# Nanobody substitutions against a DUF2513 domain-containing protein

The target, a DUF2513 domain-containing protein from Gammaproteobacteria: MQRDMDLLREILLKLEGMSQQANSILTFKAGDLGIEGFTDDQVIYHFRLLADEGYIDQGGRPPLSGLMFRQLTWKGHDFADSVRDSEIWRKARGGALAAGGWTLDLIKDLAKGYVRKKLSDTTGIEL

The starting nanobody, numbered sequentially along its chain: DVQLVESGGGLVQPGGSLRLSCAYSGSISRINYVDWYRQAPGKERELVAGIERIYALGADSTNYADSVKGRFTISRDSAKNTVYLQMNSLKPEDTAVYYCNADISRGGTPYNYWGQGTQVTVSS

Computed backbone of the complex, before any changes:
Amino acid sequence: MQRDMDLLREILLKLEGMSQQANSILTFKAGDLGIEGFTDDQVIYHFRLLADEGYIDQGGRPPLSGLMFRQLTWKGHDFADSVRDSEIWRKARGGALAAGGWTLDLIKDLAKGYVRKKLSDTTGIEL
Amino acid sequence: DVQLVESGGGLVQPGGSLRLSCAYSGSISRINYVDWYRQAPGKERELVAGIERIYALGADSTNYADSVKGRFTISRDSAKNTVYLQMNSLKPEDTAVYYCNADISRGGTPYNYWGQGTQVTVSS
């Protein structure tokens, strides 16, 4: 199953918006994330990749089916913040596709570069 | 295969309005974004407006060129597989061929598609 950067981004953006209390664990189905164009297996696979790489705190041992979620980690929040803006995302995504391959680190670095440029343009301060 | 077909262009007086349509069809797993570009004679093609679907958030995110903000509105009708560009308060400077550009996933792979263009002429 190939990784999909659009799916990884939308999982993190959805999870960021989910309410929770400290130490609470949410249990839900892949379809509850509302991410069209992907199978439940793709969503589960990508969610678990994000958990394994330290973006998502699942709060415990993963179930055989469905999803567990406690919180985004600092790493998860940092990535979501970097790619939330649609203009920044389009530029980072386009750069990654043009490179002929991608990693989450490449996408994040591209997005942070475009964020720095956007801030410089808005404030007149070179960062 | 995927097709984009623009329509709704024409001749209009300054201050008038037109609504452009970009209809997309074919084997589509998801629409990532749709943009309108325009190209006036002797000029480079420029981005006019864009719309991104963020499925997880149930929302569309839009962006506009400074020259059209407040006059043009991009919208999406997913039931009709169509993106619209409502163009109000048209000026002679808006005269161009308008192109639909879409990033569309087929079998989980994104591809970029262009329509054939539709002429918009704003003249007295």

All structures and outcomes here are computed predictions, not measurements.

## CDR contacts with target R90 and R93

Step 1 makes Y33W/I54M in the binder. Y33 in CDR1 rests against target R90, while I54 in CDR2 only brushes target R9, E10, L13 and S86. The pair ranks lower than the starting design. W33 reaches target R93 as well as R90, but M54 remains loosely engaged, and binder A56 loses contact with target I35. Neither substitution can be blamed individually.

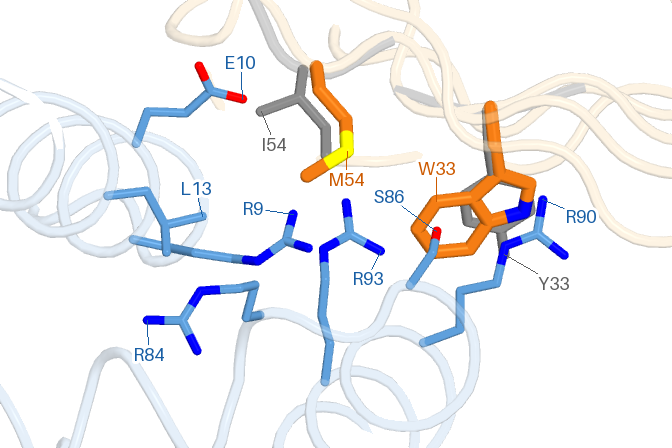
Y33W/I54M near target R9, E10, R90 and R93, with old side chains in gray, new ones in orange and target residues in blue. Throughout, dashed lines are the polar contacts of just the one model drawn; a bond that most other predictions lack is treated as absent in the text.

Step 2 tries D103Y in CDR3, where the aspartate forms a salt bridge with target R93. The variant comes out ahead in the prediction and becomes the running best. Y103 lies against R93 and hydrogen-bonds to target D6, while binder Y33 gains contact with R93 and a hydrogen bond to the backbone of target S86. Tyrosine probably suits this spot because it offers a flat ring to the arginine and a hydroxyl to the aspartate.

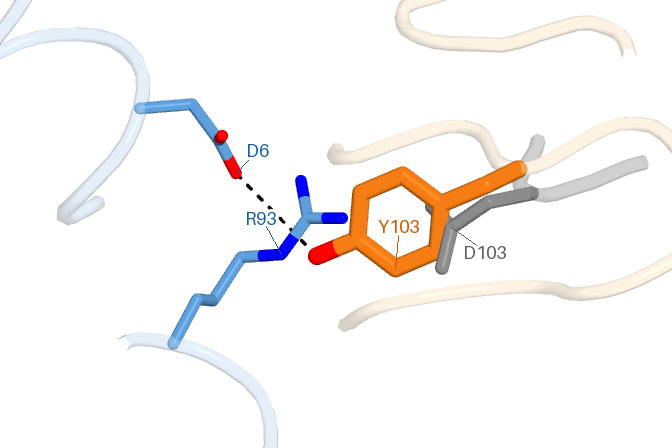
D103Y with target D6 and R93.

Step 3, Y103W, replaces the tyrosine that now links target D6 and R93. By the model, this variant is less likely to bind. Tryptophan only grazes R93 and makes no bond to D6, which pairs with binder N32 instead. Aromatic character alone seems insufficient without tyrosine's shape and hydroxyl.

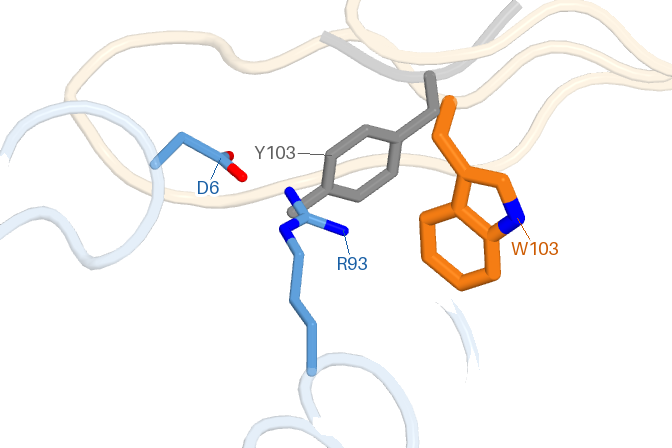
Y103W with target D6 and R93.

## CDR2 near target R9 and E10

In step 4, E52D shortens a CDR2 side chain that forms a salt bridge with target R9 and a hydrogen bond with target S86. The design ranks far lower, and the model cannot place it on the target with confidence. Since the charge is unchanged, glutamate's extra reach is probably what matters.

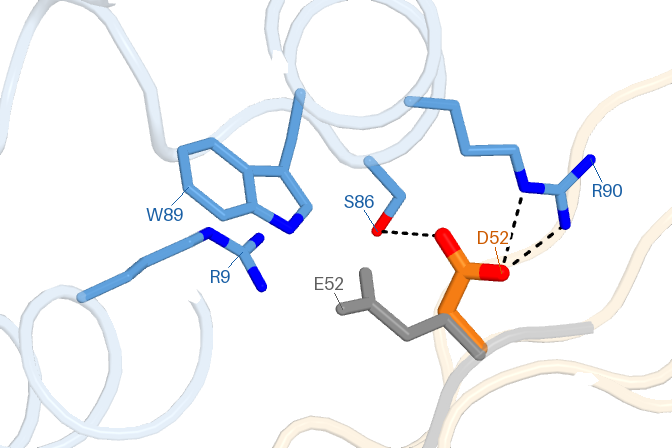
E52D with target R9, S86, W89 and R90.

Step 5 combines I54L/Y103L. In the running best, I54 leans on target E10 and Y103 spans target D6 and R93. The combination is computed to be strongly unfavorable. L54 makes only glancing contact with target R9 and E10, and L103 keeps R93 but cannot hydrogen-bond to D6. Either loss could contribute.

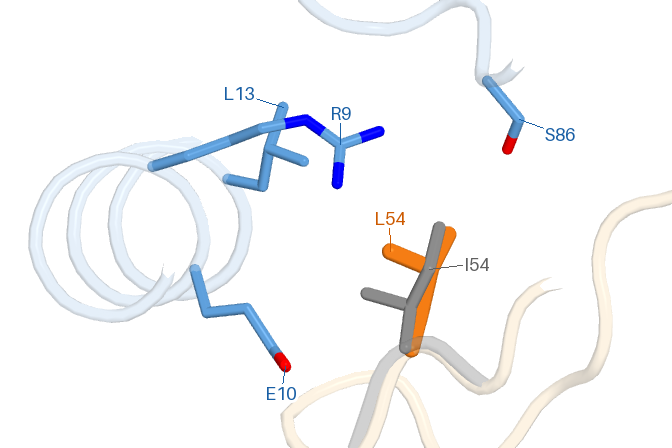
I54L with target R9, E10, L13 and S86.

## Around the target's helices and N-terminus

Step 6 introduces Y33F/I104L. Y33 lies against target W89, R90 and R93 and bonds to the backbone of S86, whereas I104 in CDR3 has no consistent partner. The pair is predicted to boost binding, and both substitutions join D103Y in the running best. F33 gives up the hydrogen bond but nestles against the same target residues. Binder L47, in the framework, now meets R90, and Y103 settles against target D6. L104 makes no lasting contact, yet it could act through loop shape, so the credit belongs to the pair.

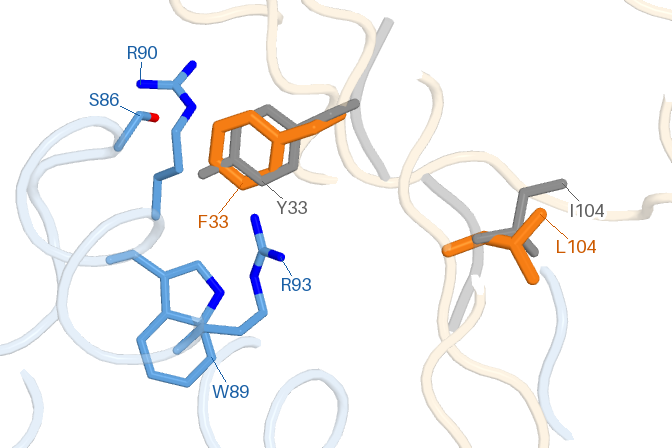
Y33F/I104L with target S86, W89, R90 and R93.

Step 7 tests L57V in CDR2, where leucine touches target L13. It comes out behind in the prediction. V57 has no stable target contact, and binder Y103 and S105 fit less closely against target D6. Valine is probably too short to maintain the hydrophobic contact with L13.

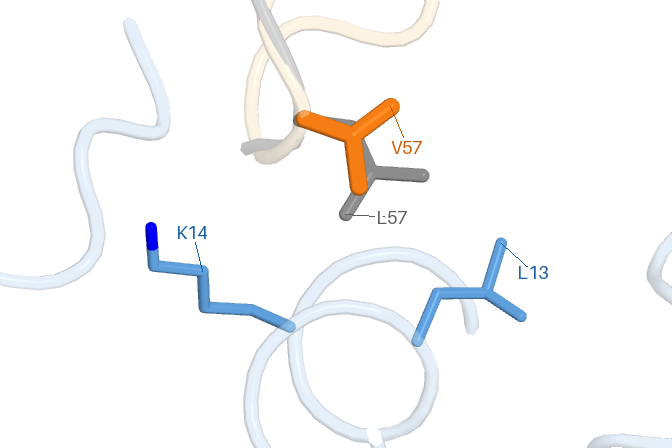
L57V with target L13 and K14.

With D35E, step 8 lengthens the CDR1 residue that forms a salt bridge with target R90. This is predicted to diminish binding. The bridge survives, but R90 loses its contact with binder L47 and its hydrogen bond to binder N63. The longer acid may hold the arginine where these framework residues cannot reach it.

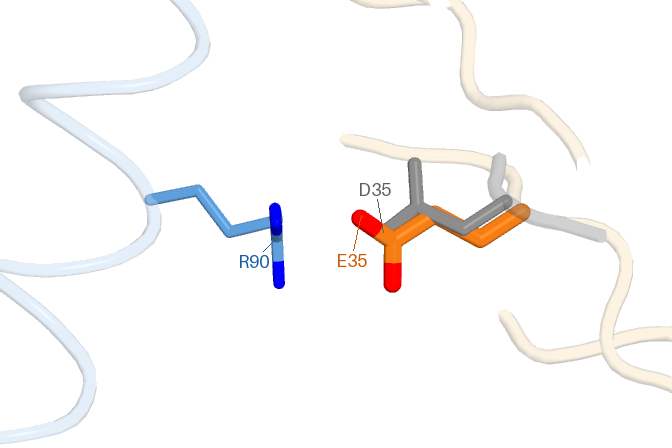
D35E with target R90.

Step 9 makes G108S in CDR3, at a glycine whose backbone hydrogen-bonds to target D4. The variant ranks lower. The backbone of S108 bonds to target R3 and W102, and binder G107 takes over D4. These contacts do not explain the drop, though the loop may prefer glycine's flexibility.

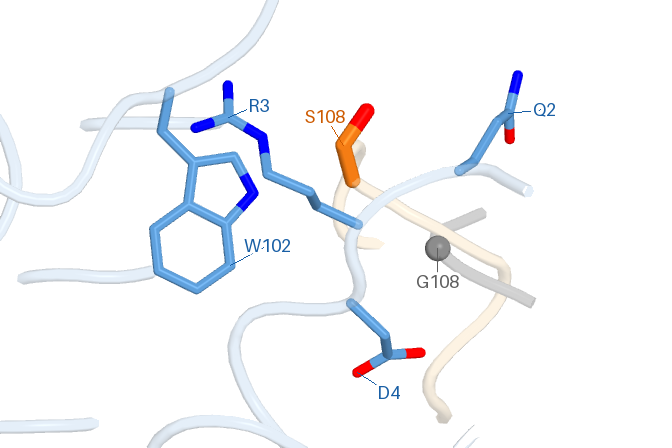
G108S with target R3, D4 and W102.

Step 10 returns to the leucine that touches target L13, this time with L57F. The substitution is computed to be unfavorable. F57 keeps that contact, but neighboring A56 shifts toward L13, losing its backbone bond to target K14 and its contact with target I35. Binder I54 also leaves target E10. With valine apparently too short and phenylalanine too bulky, leucine looks well sized.

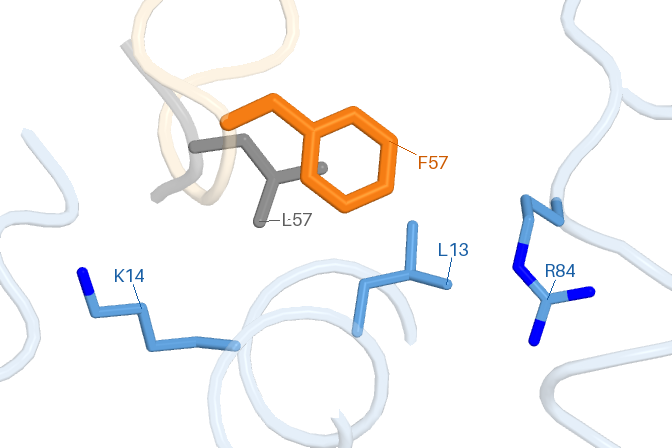
L57F with target L13, K14 and R84.

## Ring positions and the CDR2 tip

Step 11 applies F33A/Y103E. F33 covers target S86, W89, R90 and R93, and Y103 sits between target D6 and R93. The model finds this variant much less likely to bind. A33 scarcely reaches R90, and although E103 forms salt bridges with R90 and R93, binder L47 and N63 lose their hold on R90. This step alone cannot separate the two effects.

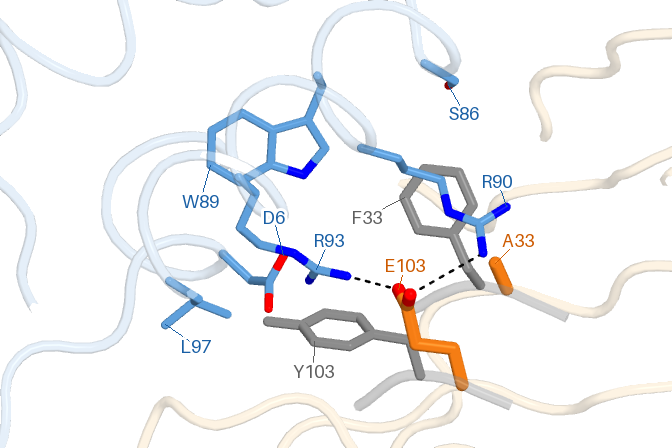
F33A/Y103E with target D6, S86, W89, R90 and R93.

Step 12 is A56K. This CDR2 alanine tucks against target E10, K14 and I35, and its backbone hydrogen-bonds to E10 and K14. The variant falls far behind in the prediction, with no reliable bound arrangement. A long lysine probably cannot fit where the backbone approaches so closely, and target K14 may repel it.

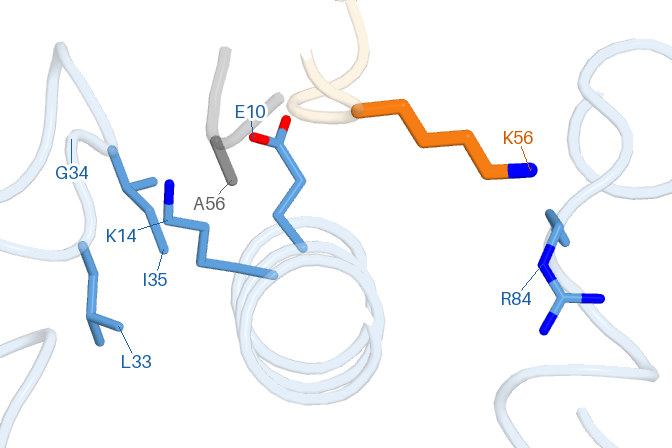
A56K laid onto the earlier design's pose, with target E10, K14, L33, G34 and I35.

In step 13, F33Q alone replaces the ring lying against target S86, W89, R90 and R93. It ranks about level with the running best, which keeps F33. Q33 only skims R90 and R93, so the contacts do not account for the tie. An aromatic ring is evidently not essential here in the model.

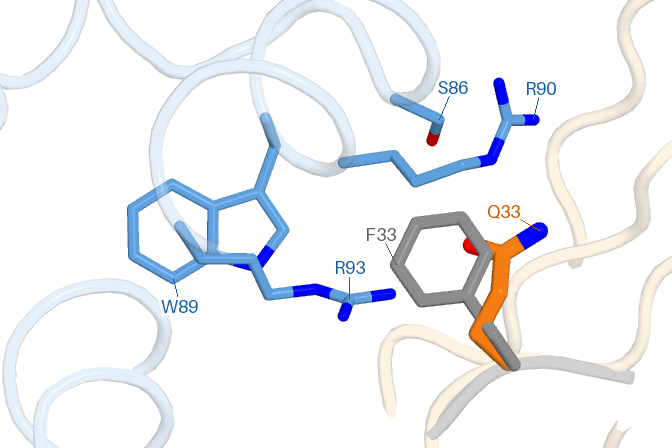
F33Q with target S86, W89, R90 and R93.

Step 14 isolates Y103E, exchanging the tyrosine that bonds to target D6 and rests on R93. It is predicted to diminish binding sharply. E103 forms a salt bridge with R93 but brings its negative charge close to D6, and binder L47 and N63 again lose target R90. Repulsion plausibly outweighs the bridge. This substitution could by itself account for the drop in step 11.

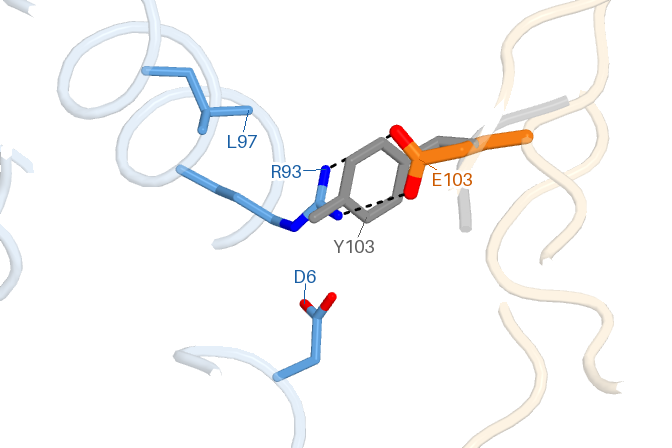
Y103E with target D6, R93 and L97.

## The target's acidic residues D4, D6 and E10

Step 15 tries S105Y in CDR3, where serine hydrogen-bonds to target D4 and D6 and sits against D6. The design ranks higher and becomes the running best. Y105 keeps those bonds and adds close contact with target D4 and F38, while binder R30 regains contact with target E36. The added surface seems to outweigh the loss of binder G108's bond to D4 and binder P110's contact with target L97.

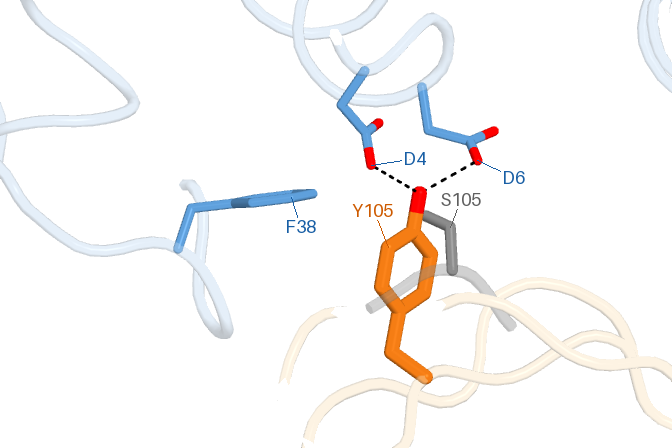
S105Y with target D4, D6 and F38, the old binder laid onto the new pose.

Step 16 makes I54H at the isoleucine resting on target E10. The change is computed to be highly unfavorable. H54 hydrogen-bonds to E10, but binder R30 loses its salt bridge with E10 and its bond to the backbone of target E36, pairing with target D4 instead. Binder E52 also ends up near the like-charged E10. The new hydrogen bond appears to come at the cost of a more valuable network.

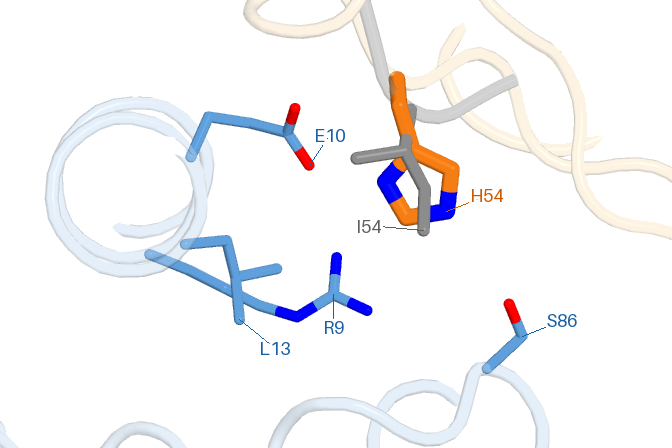
I54H with target R9, E10, L13 and S86.

## What this target wants from a binder

The best design overall carries Y33F/D103Y/I104L/S105Y, ranks far higher than the start and has a confidently predicted interface: DVQLVESGGGLVQPGGSLRLSCAYSGSISRINFVDWYRQAPGKERELVAGIERIYALGADSTNYADSVKGRFTISRDSAKNTVYLQMNSLKPEDTAVYYCNAYLYRGGTPYNYWGQGTQVTVSS

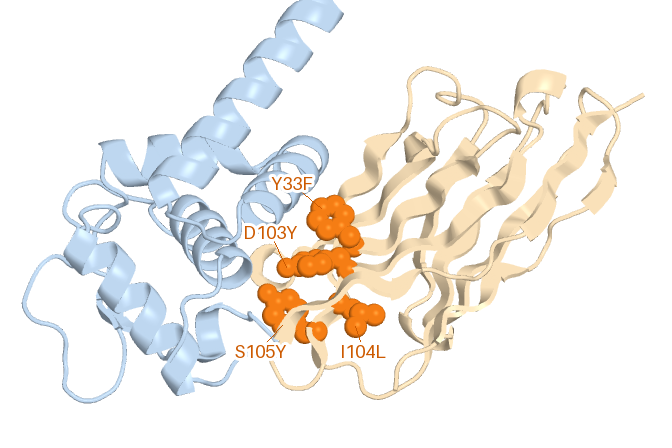
The final complex, with the target in pale blue, the binder in pale orange and side chains that differ from the start as orange spheres.

The predictions favor tyrosines at binder positions 103 and 105, where they hydrogen-bond to the target's D6 and D4 and lay their rings against R93 and F38. At 103, tryptophan ranks lower and glutamate far lower.

They also favor acids of the right length: binder E52 for target R9, and binder D35 for target R90, supported by framework L47 and N63. Binder R30 is never substituted, but its salt bridge with target E10 is part of both the starting and final interfaces.

In CDR2, the model prefers isoleucine at 54, a small alanine at 56 whose backbone can approach target E10 and K14, and leucine at 57 for target L13. In CDR3 it prefers glycine to serine at 108. Position 33 is more tolerant, with phenylalanine and glutamine ranking alike.

The predictions argue against extra bulk at the CDR2 tip, a negative charge beside target D6, and new polar bonds that displace existing ones.